# Editing a minibinder against DNA polymerase subunit beta

The target is DNA polymerase subunit beta from Geminocystaceae, possibly a single domain of it. The site combines a helical surface near its N-terminus with its C-terminal strand.

Target sequence: MLLLSHSEIEQRLKISLNQLFDICQQYNIKEMALFGSILRDDFNNKSDIDFLISFQPNTPQGLLTISKLKSHLESLLNYPVDITIKDSLKDGDNWIRRNEILNTAQTIYE

Starting minibinder, 74 residues: QSLKELVEEAREERKKFGGNPYRAYYKVEKYEENGQIELARAYAQVLVEFLEKNAKSDSRKRLLEMARKWLEEN

Here is the predicted structure of the unmutated complex.
């Protein structure tokens, strides 16, 4: 498993990590992790940014909230963003995808 | 301003904002980059104090090790 430094993450995303931390606070995010191509050598301008997210207890997680978060992240980063809710992985029956995500994700906020 | 005073300031800031340990470690890195080593050291000490009581996940345990190593080296 390759861990990127904060400097490498900022270089790839072209933003300050403080901007992501501020979004985490604004949306009551308990945990934010990166996974997928952002953590690999094949990352490029056409890649999506894959986030693994969980919310603080008692946080509304309706479709409007998730849509607003996705749009905010896309506006900040200028990349397409995919949001995966950590708890939703427990409900899936694709254990290979679940294990791949959970074993490769790099936490940046918890 | 003494290190003791800087540590108390970092401790108070953390109480006010419920500070996230990942944001705290990021502050350590930024103070170090800016040459503000005494501030970085103060934030790292407060971060270690917090994580010693609150690092239950593997991710937070790794952050604790990183913060301890940083203090040993600085």
């Amino acid at each position: 498993m390759l861990l990127l430094s904060h400097s490498e993450i900022e270089q790839r995303l072209k933003i300050s990590l403080n901007q992501l931390f501020d979004i985490c606070q604004q949306y009551n995010i308990k945990e934010m992790a990166l996974f997928g191509s952002i953590l690999r050598d094949d990352f490029n301008n056409k890649s999506d940014i894959d986030f693994l997210i969980s919310f603080q207890p008692n946080t509304p997680q309706g479709l409007l909230t998730i849509s607003k978060l996705k749009s905010h992240l896309e506006s900040l980063l200028n990349y397409p963003v995919d949001i995966t809710i950590k708890d939703s992985l427990k409900d899936g029956d694709n254990w290979i995808r679940r294990n791949e995500i959970l074993n490769t994700a790099q936490t940046i906020y918890e | 301003q003494s290190l003791k005073e800087l540590v108390e300031e970092a401790r108070e800031e953390r109480k006010k904002f419920g500070g996230n340990p990942y944001r705290a470690y990021y502050k350590v890195e930024k103070y170090e980059e800016n040459g503000q080593i005494e501030l970085a050291r103060a934030y790292a000490q407060v971060l270690v104090e917090f994580l010693e009581k609150n690092a239950k996940s593997d991710s937070r345990k790794r952050l604790l090790e990183m913060a301890r190593k940083w203090l040993e080296e600085n």

Every structure and binding effect described here is computed, not measured.

At the start, the binder's helix 2 lies across target His6, Glu10, Asn18 and Phe21. The beginning of that helix, the loop before it and helix 4 meet the target's tail, Thr107 to Glu110. Each step edits the parent, the best design so far. Edited residues are always the binder's, and the partners they touch are the target's.

## Step 1: Tyr22Phe

Phenylalanine goes in place of Tyr22, which rests on target Thr107 through Glu110 from helix 2. With this edit in place, predicted binding rises. The ring keeps the same partners, so the hydroxyl seems dispensable, and binder Ser59 gains a hydrogen bond to target Thr107. The edit is carried forward.

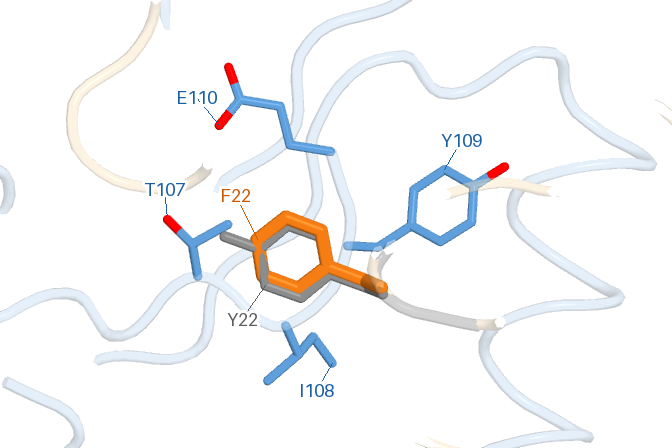
Phenylalanine (orange) in place of Tyr22 (gray), with target Thr107 through Glu110 (blue). Dashes in these pictures mark polar contacts in a single prediction; only those that persist from model to model count as bonds in the text.

## Step 2: Arg23Ser, Glu29Lys

Helix 2 takes serine in place of Arg23 and lysine in place of Glu29. Arg23 lies against target Phe21, hydrogen-bonds to its backbone and to Asn18, and forms a salt bridge with Asp22; Glu29 hydrogen-bonds to His6. The predicted effect on binding, judged against the parent, is a large reduction. No reliable complex emerges to explain it.

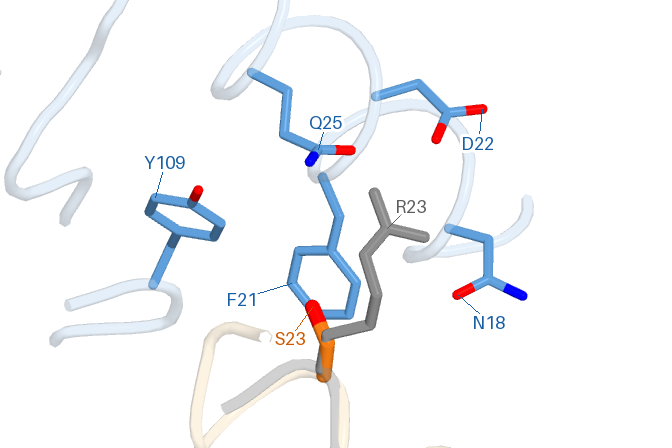
Serine in place of Arg23, near target Asn18, Phe21 and Asp22.

## Step 3: Arg23Trp, Lys30Asn

Tryptophan in place of that same Arg23 accompanies asparagine in place of binder Lys30, which pairs with target Glu10. These edits greatly weaken predicted binding. The binder's placement becomes uncertain, plausibly because both residues lose their salt bridges.

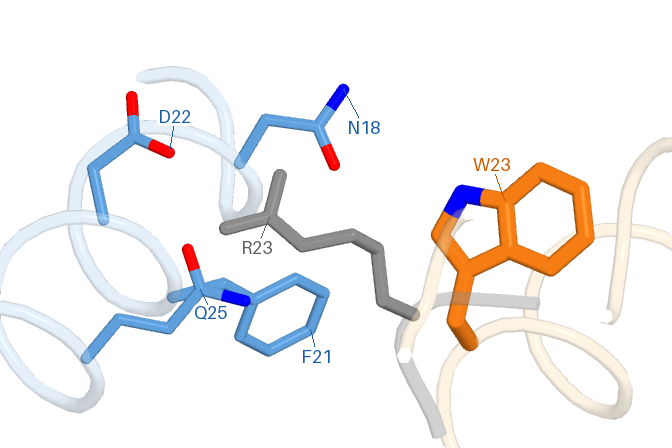
Tryptophan in place of Arg23, near target Phe21 and Asp22.

## Step 4: Arg60Phe, Met66Leu

Helix 4 takes phenylalanine in place of Arg60, which hydrogen-bonds to target Glu110's backbone, and leucine in place of Met66, which touches Leu2. With both in place, modelled binding falls sharply. Phe60 meets Glu110 without that bond, and Leu66 has no steady partner. Either loss could be responsible.

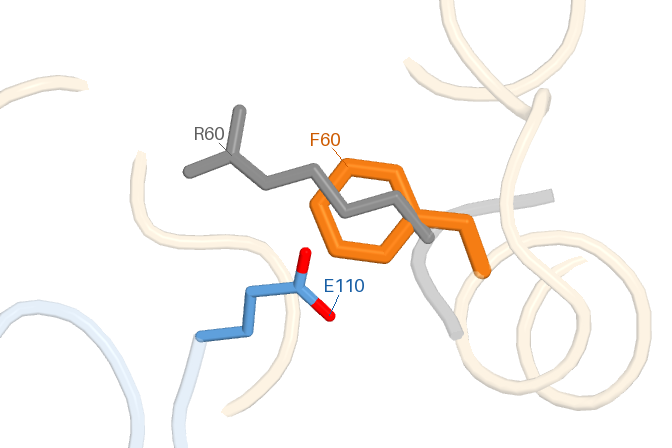
Phenylalanine in place of Arg60, beside target Glu110.

## Step 5: Arg23Gln, Arg62Tyr

Glutamine goes in place of Arg23, target Asp22's partner, and tyrosine in place of Arg62, which touches Met1 from helix 4. The computed effect is a large reduction in binding. Gln23 keeps Phe21 and hydrogen-bonds to Gln25, while Tyr62 meets Leu3. These contacts may be poor compensation for the salt bridge.

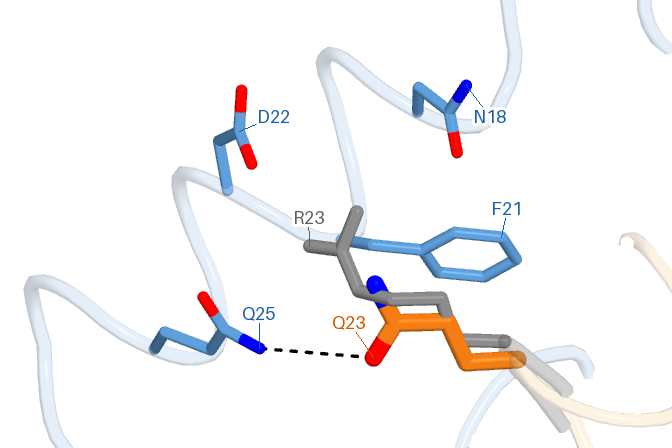
Glutamine in place of Arg23, near target Phe21, Asp22 and Gln25.

## Step 6: Arg23Trp, Lys30Asp

Tryptophan goes in place of Arg23 and aspartate in place of Lys30, the partners of target Asp22 and Glu10. The pair weakens predicted binding severely. There is no dependable pose, though aspartate could well repel Glu10.

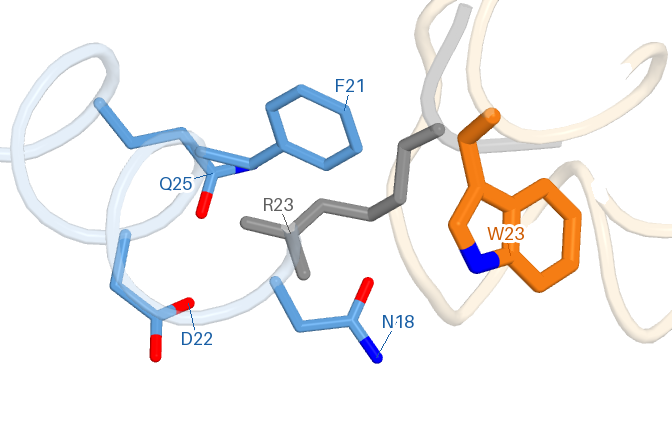
Tryptophan in place of Arg23, near target Asn18, Phe21 and Asp22.

## Step 7: Arg23Lys, Glu29Val

Lysine goes in place of Arg23, by target Asn18 and Asp22, and valine in place of Glu29, on His6. With these in place, predicted binding drops steeply. Lys23 reaches Phe21, Gln25 and Tyr109 but forms no salt bridge, and Val29 only grazes His6. Keeping the positive charge is apparently not enough in this combination.

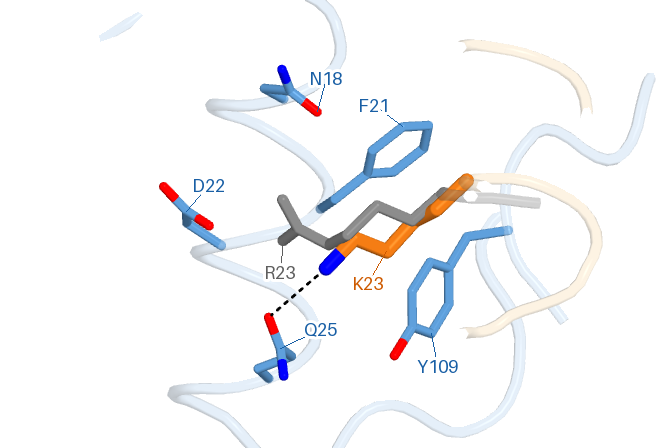
Lysine in place of Arg23, near target Phe21, Gln25 and Tyr109.

## Step 8: Phe22Tyr, Arg60Glu

Tyrosine returns in place of Phe22, with glutamate in place of Arg60; both old residues touch target Glu110. The expected effect on binding is a large reduction, and the pose is unresolved. Besides reversing the earlier gain, the pair probably brings like charges together at Glu110.

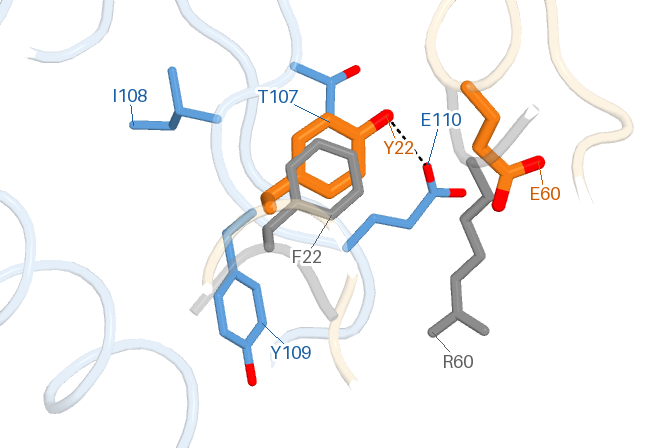
Tyrosine in place of Phe22 and glutamate in place of Arg60, with target Thr107 through Glu110.

## Step 9: Asn20Val

Valine goes in place of Asn20, a loop residue against target Tyr109. This edit weakens predicted binding. Val20 keeps Tyr109, and binder Phe22 gains a backbone hydrogen bond with Glu110. However, binder Arg23 and Arg60 lose hydrogen bonds, which may outweigh that gain.

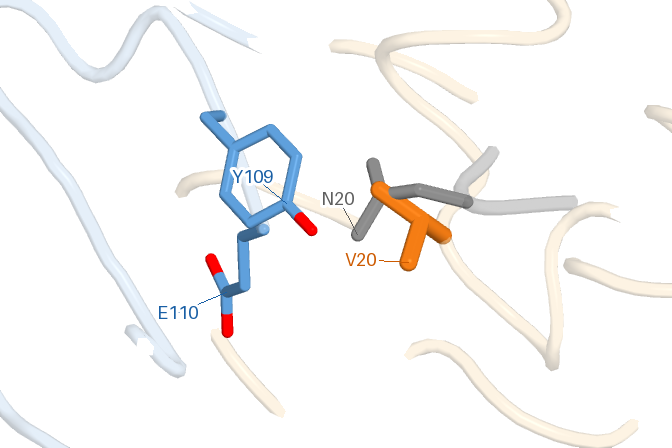
Valine in place of Asn20, beside target Tyr109 and Glu110.

## Step 10: Asn20Arg, Met66Trp

Arginine goes in place of Asn20, on target Tyr109, and tryptophan in place of Met66, on Leu2. With both in place, predicted binding rises greatly.

Arg20 lies along Tyr109 and Glu110, hydrogen-bonding to Tyr109 and the backbone of target Ile29 and Lys30. Trp66 stays on Leu2, joined by binder Tyr25. Binder Phe22 trades its Ile108 contact for a backbone hydrogen bond with Glu110, while Arg23 gains Tyr109 and loses its hydrogen bonds to Asn18 and Phe21. Arginine's reach and tryptophan's broad nonpolar face may both help, but their contributions cannot be separated. This design becomes the parent.

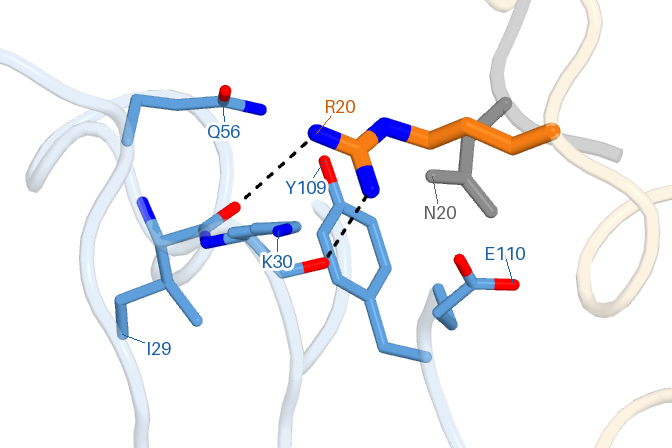
Arginine in place of Asn20, with target Ile29, Lys30, Tyr109 and Glu110.

## Step 11: Tyr26Lys

Lysine goes in place of Tyr26, which sits on helix 2 among target His6, Leu17, Asn18 and Phe21 and hydrogen-bonds to Glu10. Against the new parent, the predicted effect is a large reduction in binding. No convincing pose remains; presumably a flexible, charged chain fills this partly nonpolar patch poorly.

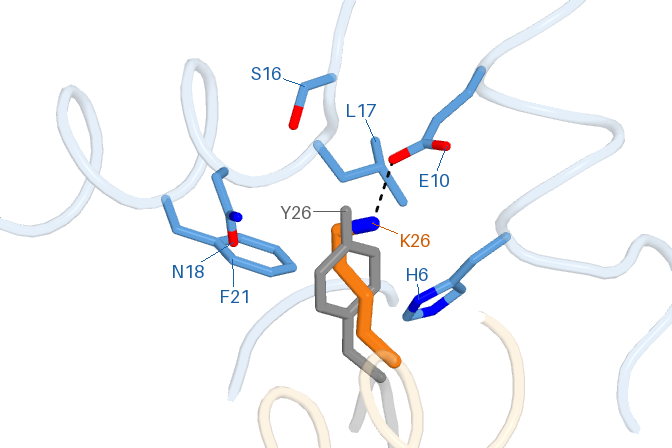
Lysine in place of Tyr26, among target His6, Glu10, Leu17 and Phe21.

## Step 12: Tyr25Leu

Leucine goes in place of neighbouring Tyr25, which leans on target Leu2 and His6. The edit greatly weakens modelled binding. Leucine touches the same residues, so the contacts do not explain the loss.

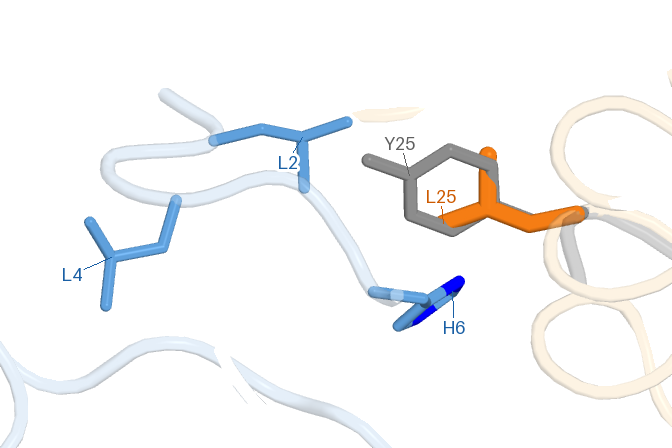
Leucine in place of Tyr25, near target Leu2 and His6.

## Step 13: Arg60Asn, Leu63Met

Helix 4 takes asparagine in place of Arg60, now salt-bridged to target Glu110, and methionine in place of Leu63, which brushes Leu2. With these in place, computed binding falls sharply. The docking is uncertain, but the missing charge is a plausible cause.

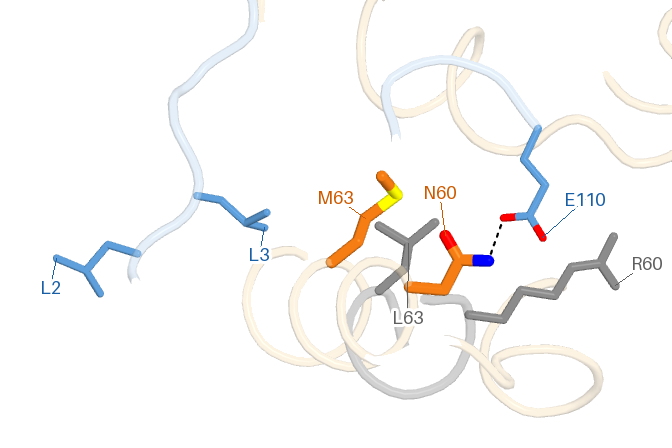
Asparagine in place of Arg60 and methionine in place of Leu63, with target Leu2 and Glu110.

## Step 14: Arg20Ile, Phe22Arg

Isoleucine goes in place of Arg20 and arginine in place of Phe22; both old residues cover target Tyr109 and Glu110. The predicted effect is a large reduction in binding, with no trustworthy pose. Losing Arg20's hydrogen bonds along with the ring likely loosens the hold on the tail.

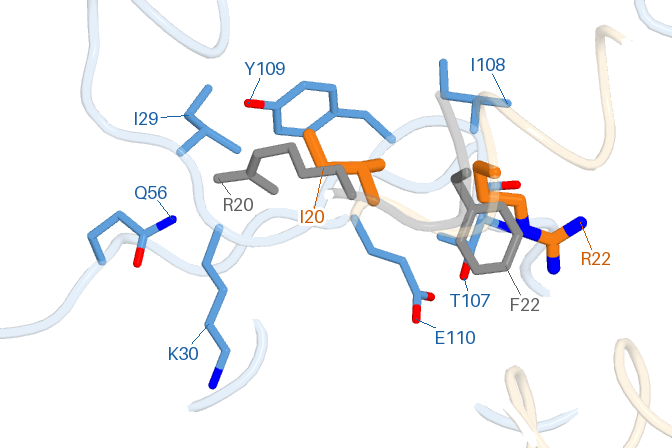
Isoleucine in place of Arg20 and arginine in place of Phe22, with target Tyr109 and Glu110.

## Step 15: Arg60Leu

Leucine goes in place of Arg60, the charge partner of target Glu110. This edit weakens predicted binding. Leu60 still touches Glu110, suggesting that the salt bridge adds something beyond packing. Binder Arg23 pairs with target Asp22 again, perhaps cushioning the loss.

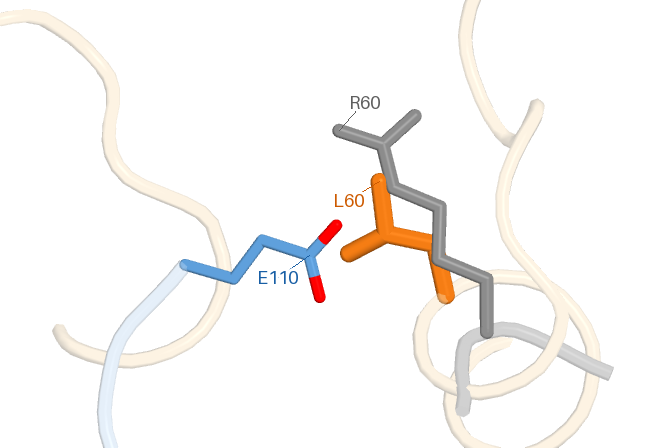
Leucine in place of Arg60, beside target Glu110.

## Step 16: Tyr26Ser

Serine goes in place of Tyr26, the ring amid target His6, Glu10, Leu17, Asn18 and Phe21. With serine in place, predicted binding falls steeply. Ser26 manages only a hydrogen bond to His6, and is probably too short to cover the patch.

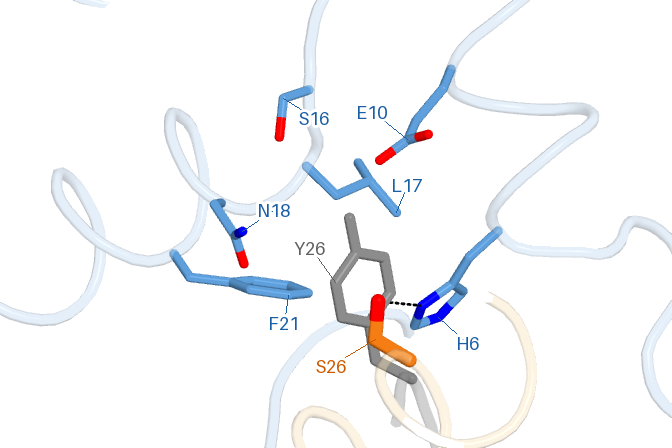
Serine in place of Tyr26, among target His6, Glu10, Leu17 and Phe21.

## Step 17: Arg23Ala, Glu29Pro

Alanine goes in place of Arg23, now on target Phe21 and Tyr109, and proline in place of Glu29, which touches Ser5 and hydrogen-bonds to His6. The computed effect is a large reduction in binding. No clear pose emerges; beyond removing those side chains, the pair may distort helix 2 through the proline.

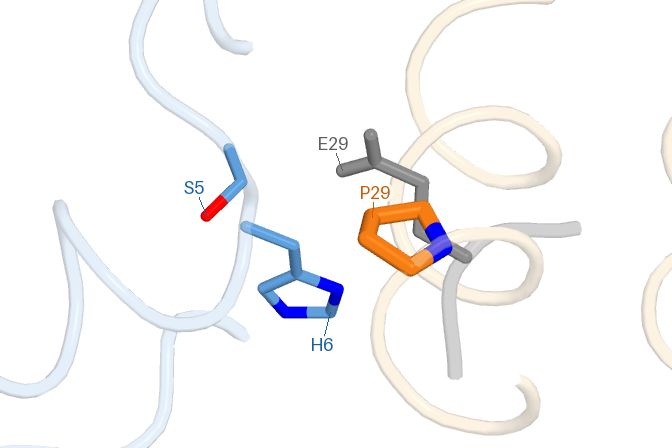
Proline in place of Glu29, near target Ser5 and His6.

## Step 18: Glu33Trp

Tryptophan goes in place of Glu33, which hydrogen-bonds to target Ser7 from helix 2. The edit severely weakens predicted binding. The binder cannot be placed reliably; perhaps a bulky ring fits badly at this polar contact.

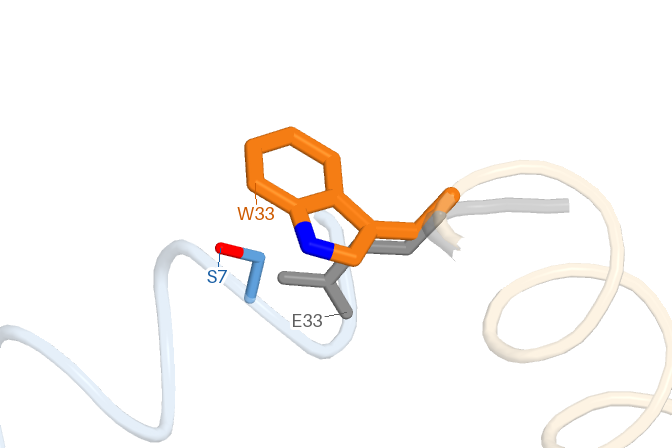
Tryptophan in place of Glu33, beside target Ser7.

## Step 19: Arg20Lys, Arg23Gln

Lysine goes in place of Arg20 and glutamine in place of Arg23; both arginines touch target Tyr109. With these in place, predicted binding falls. Both new residues keep their packing partners, but Lys20 lacks arginine's hydrogen bonds, which may account for the loss.

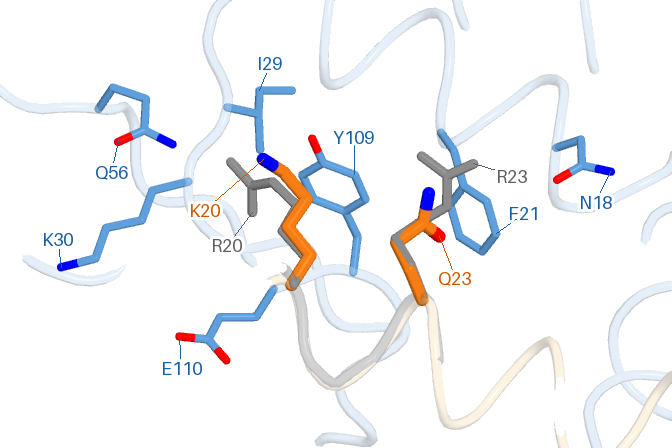
Lysine in place of Arg20 and glutamine in place of Arg23, with target Phe21, Tyr109 and Glu110.

## The final design

The best design comes from step 10, with arginine in place of Asn20, phenylalanine in place of Tyr22 and tryptophan in place of Met66. Its interface is confidently modelled, and its predicted binding is far better than the starting design's.

Final sequence: QSLKELVEEAREERKKFGGRPFRAYYKVEKYEENGQIELARAYAQVLVEFLEKNAKSDSRKRLLEWARKWLEEN

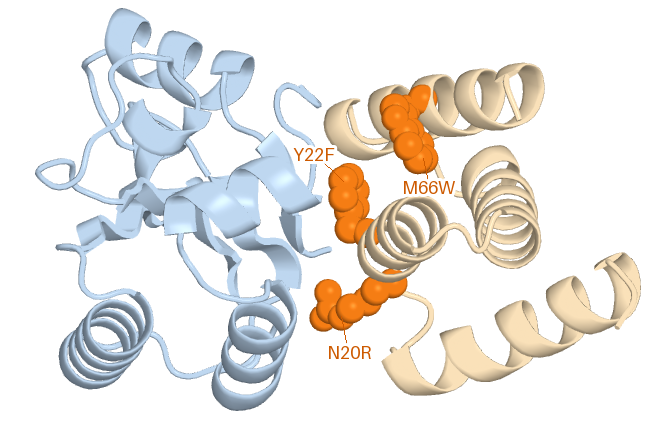
The final complex, target pale blue and binder pale orange, with side chains that differ from the start as orange spheres.

## What this target wants from a binder

At the target's tail, the predictions favor phenylalanine at binder position 22 and arginine at 60, opposite Glu110. They also favor arginine at 20, reaching the target's backbone, together with tryptophan at 66 on Leu2, although that gain is known only for the pair.

Along binder helix 2, they favor tyrosines at 25 and 26, the first on target Leu2 and His6, the second covering Leu17 and Phe21 while bonding to Glu10. Around these they favor long, charged binder side chains: Arg23 against Phe21, Glu29 at His6, Lys30 at Glu10 and Glu33 at Ser7. The evidence for positions 23, 29 and 30 comes only from paired edits.

The predictions argue against giving up the rings at 25 and 26, removing the positive charge at 60, or putting a bulky ring at 33. Branched nonpolar residues at 20 also fare poorly, as does every tested combination that replaces Arg23.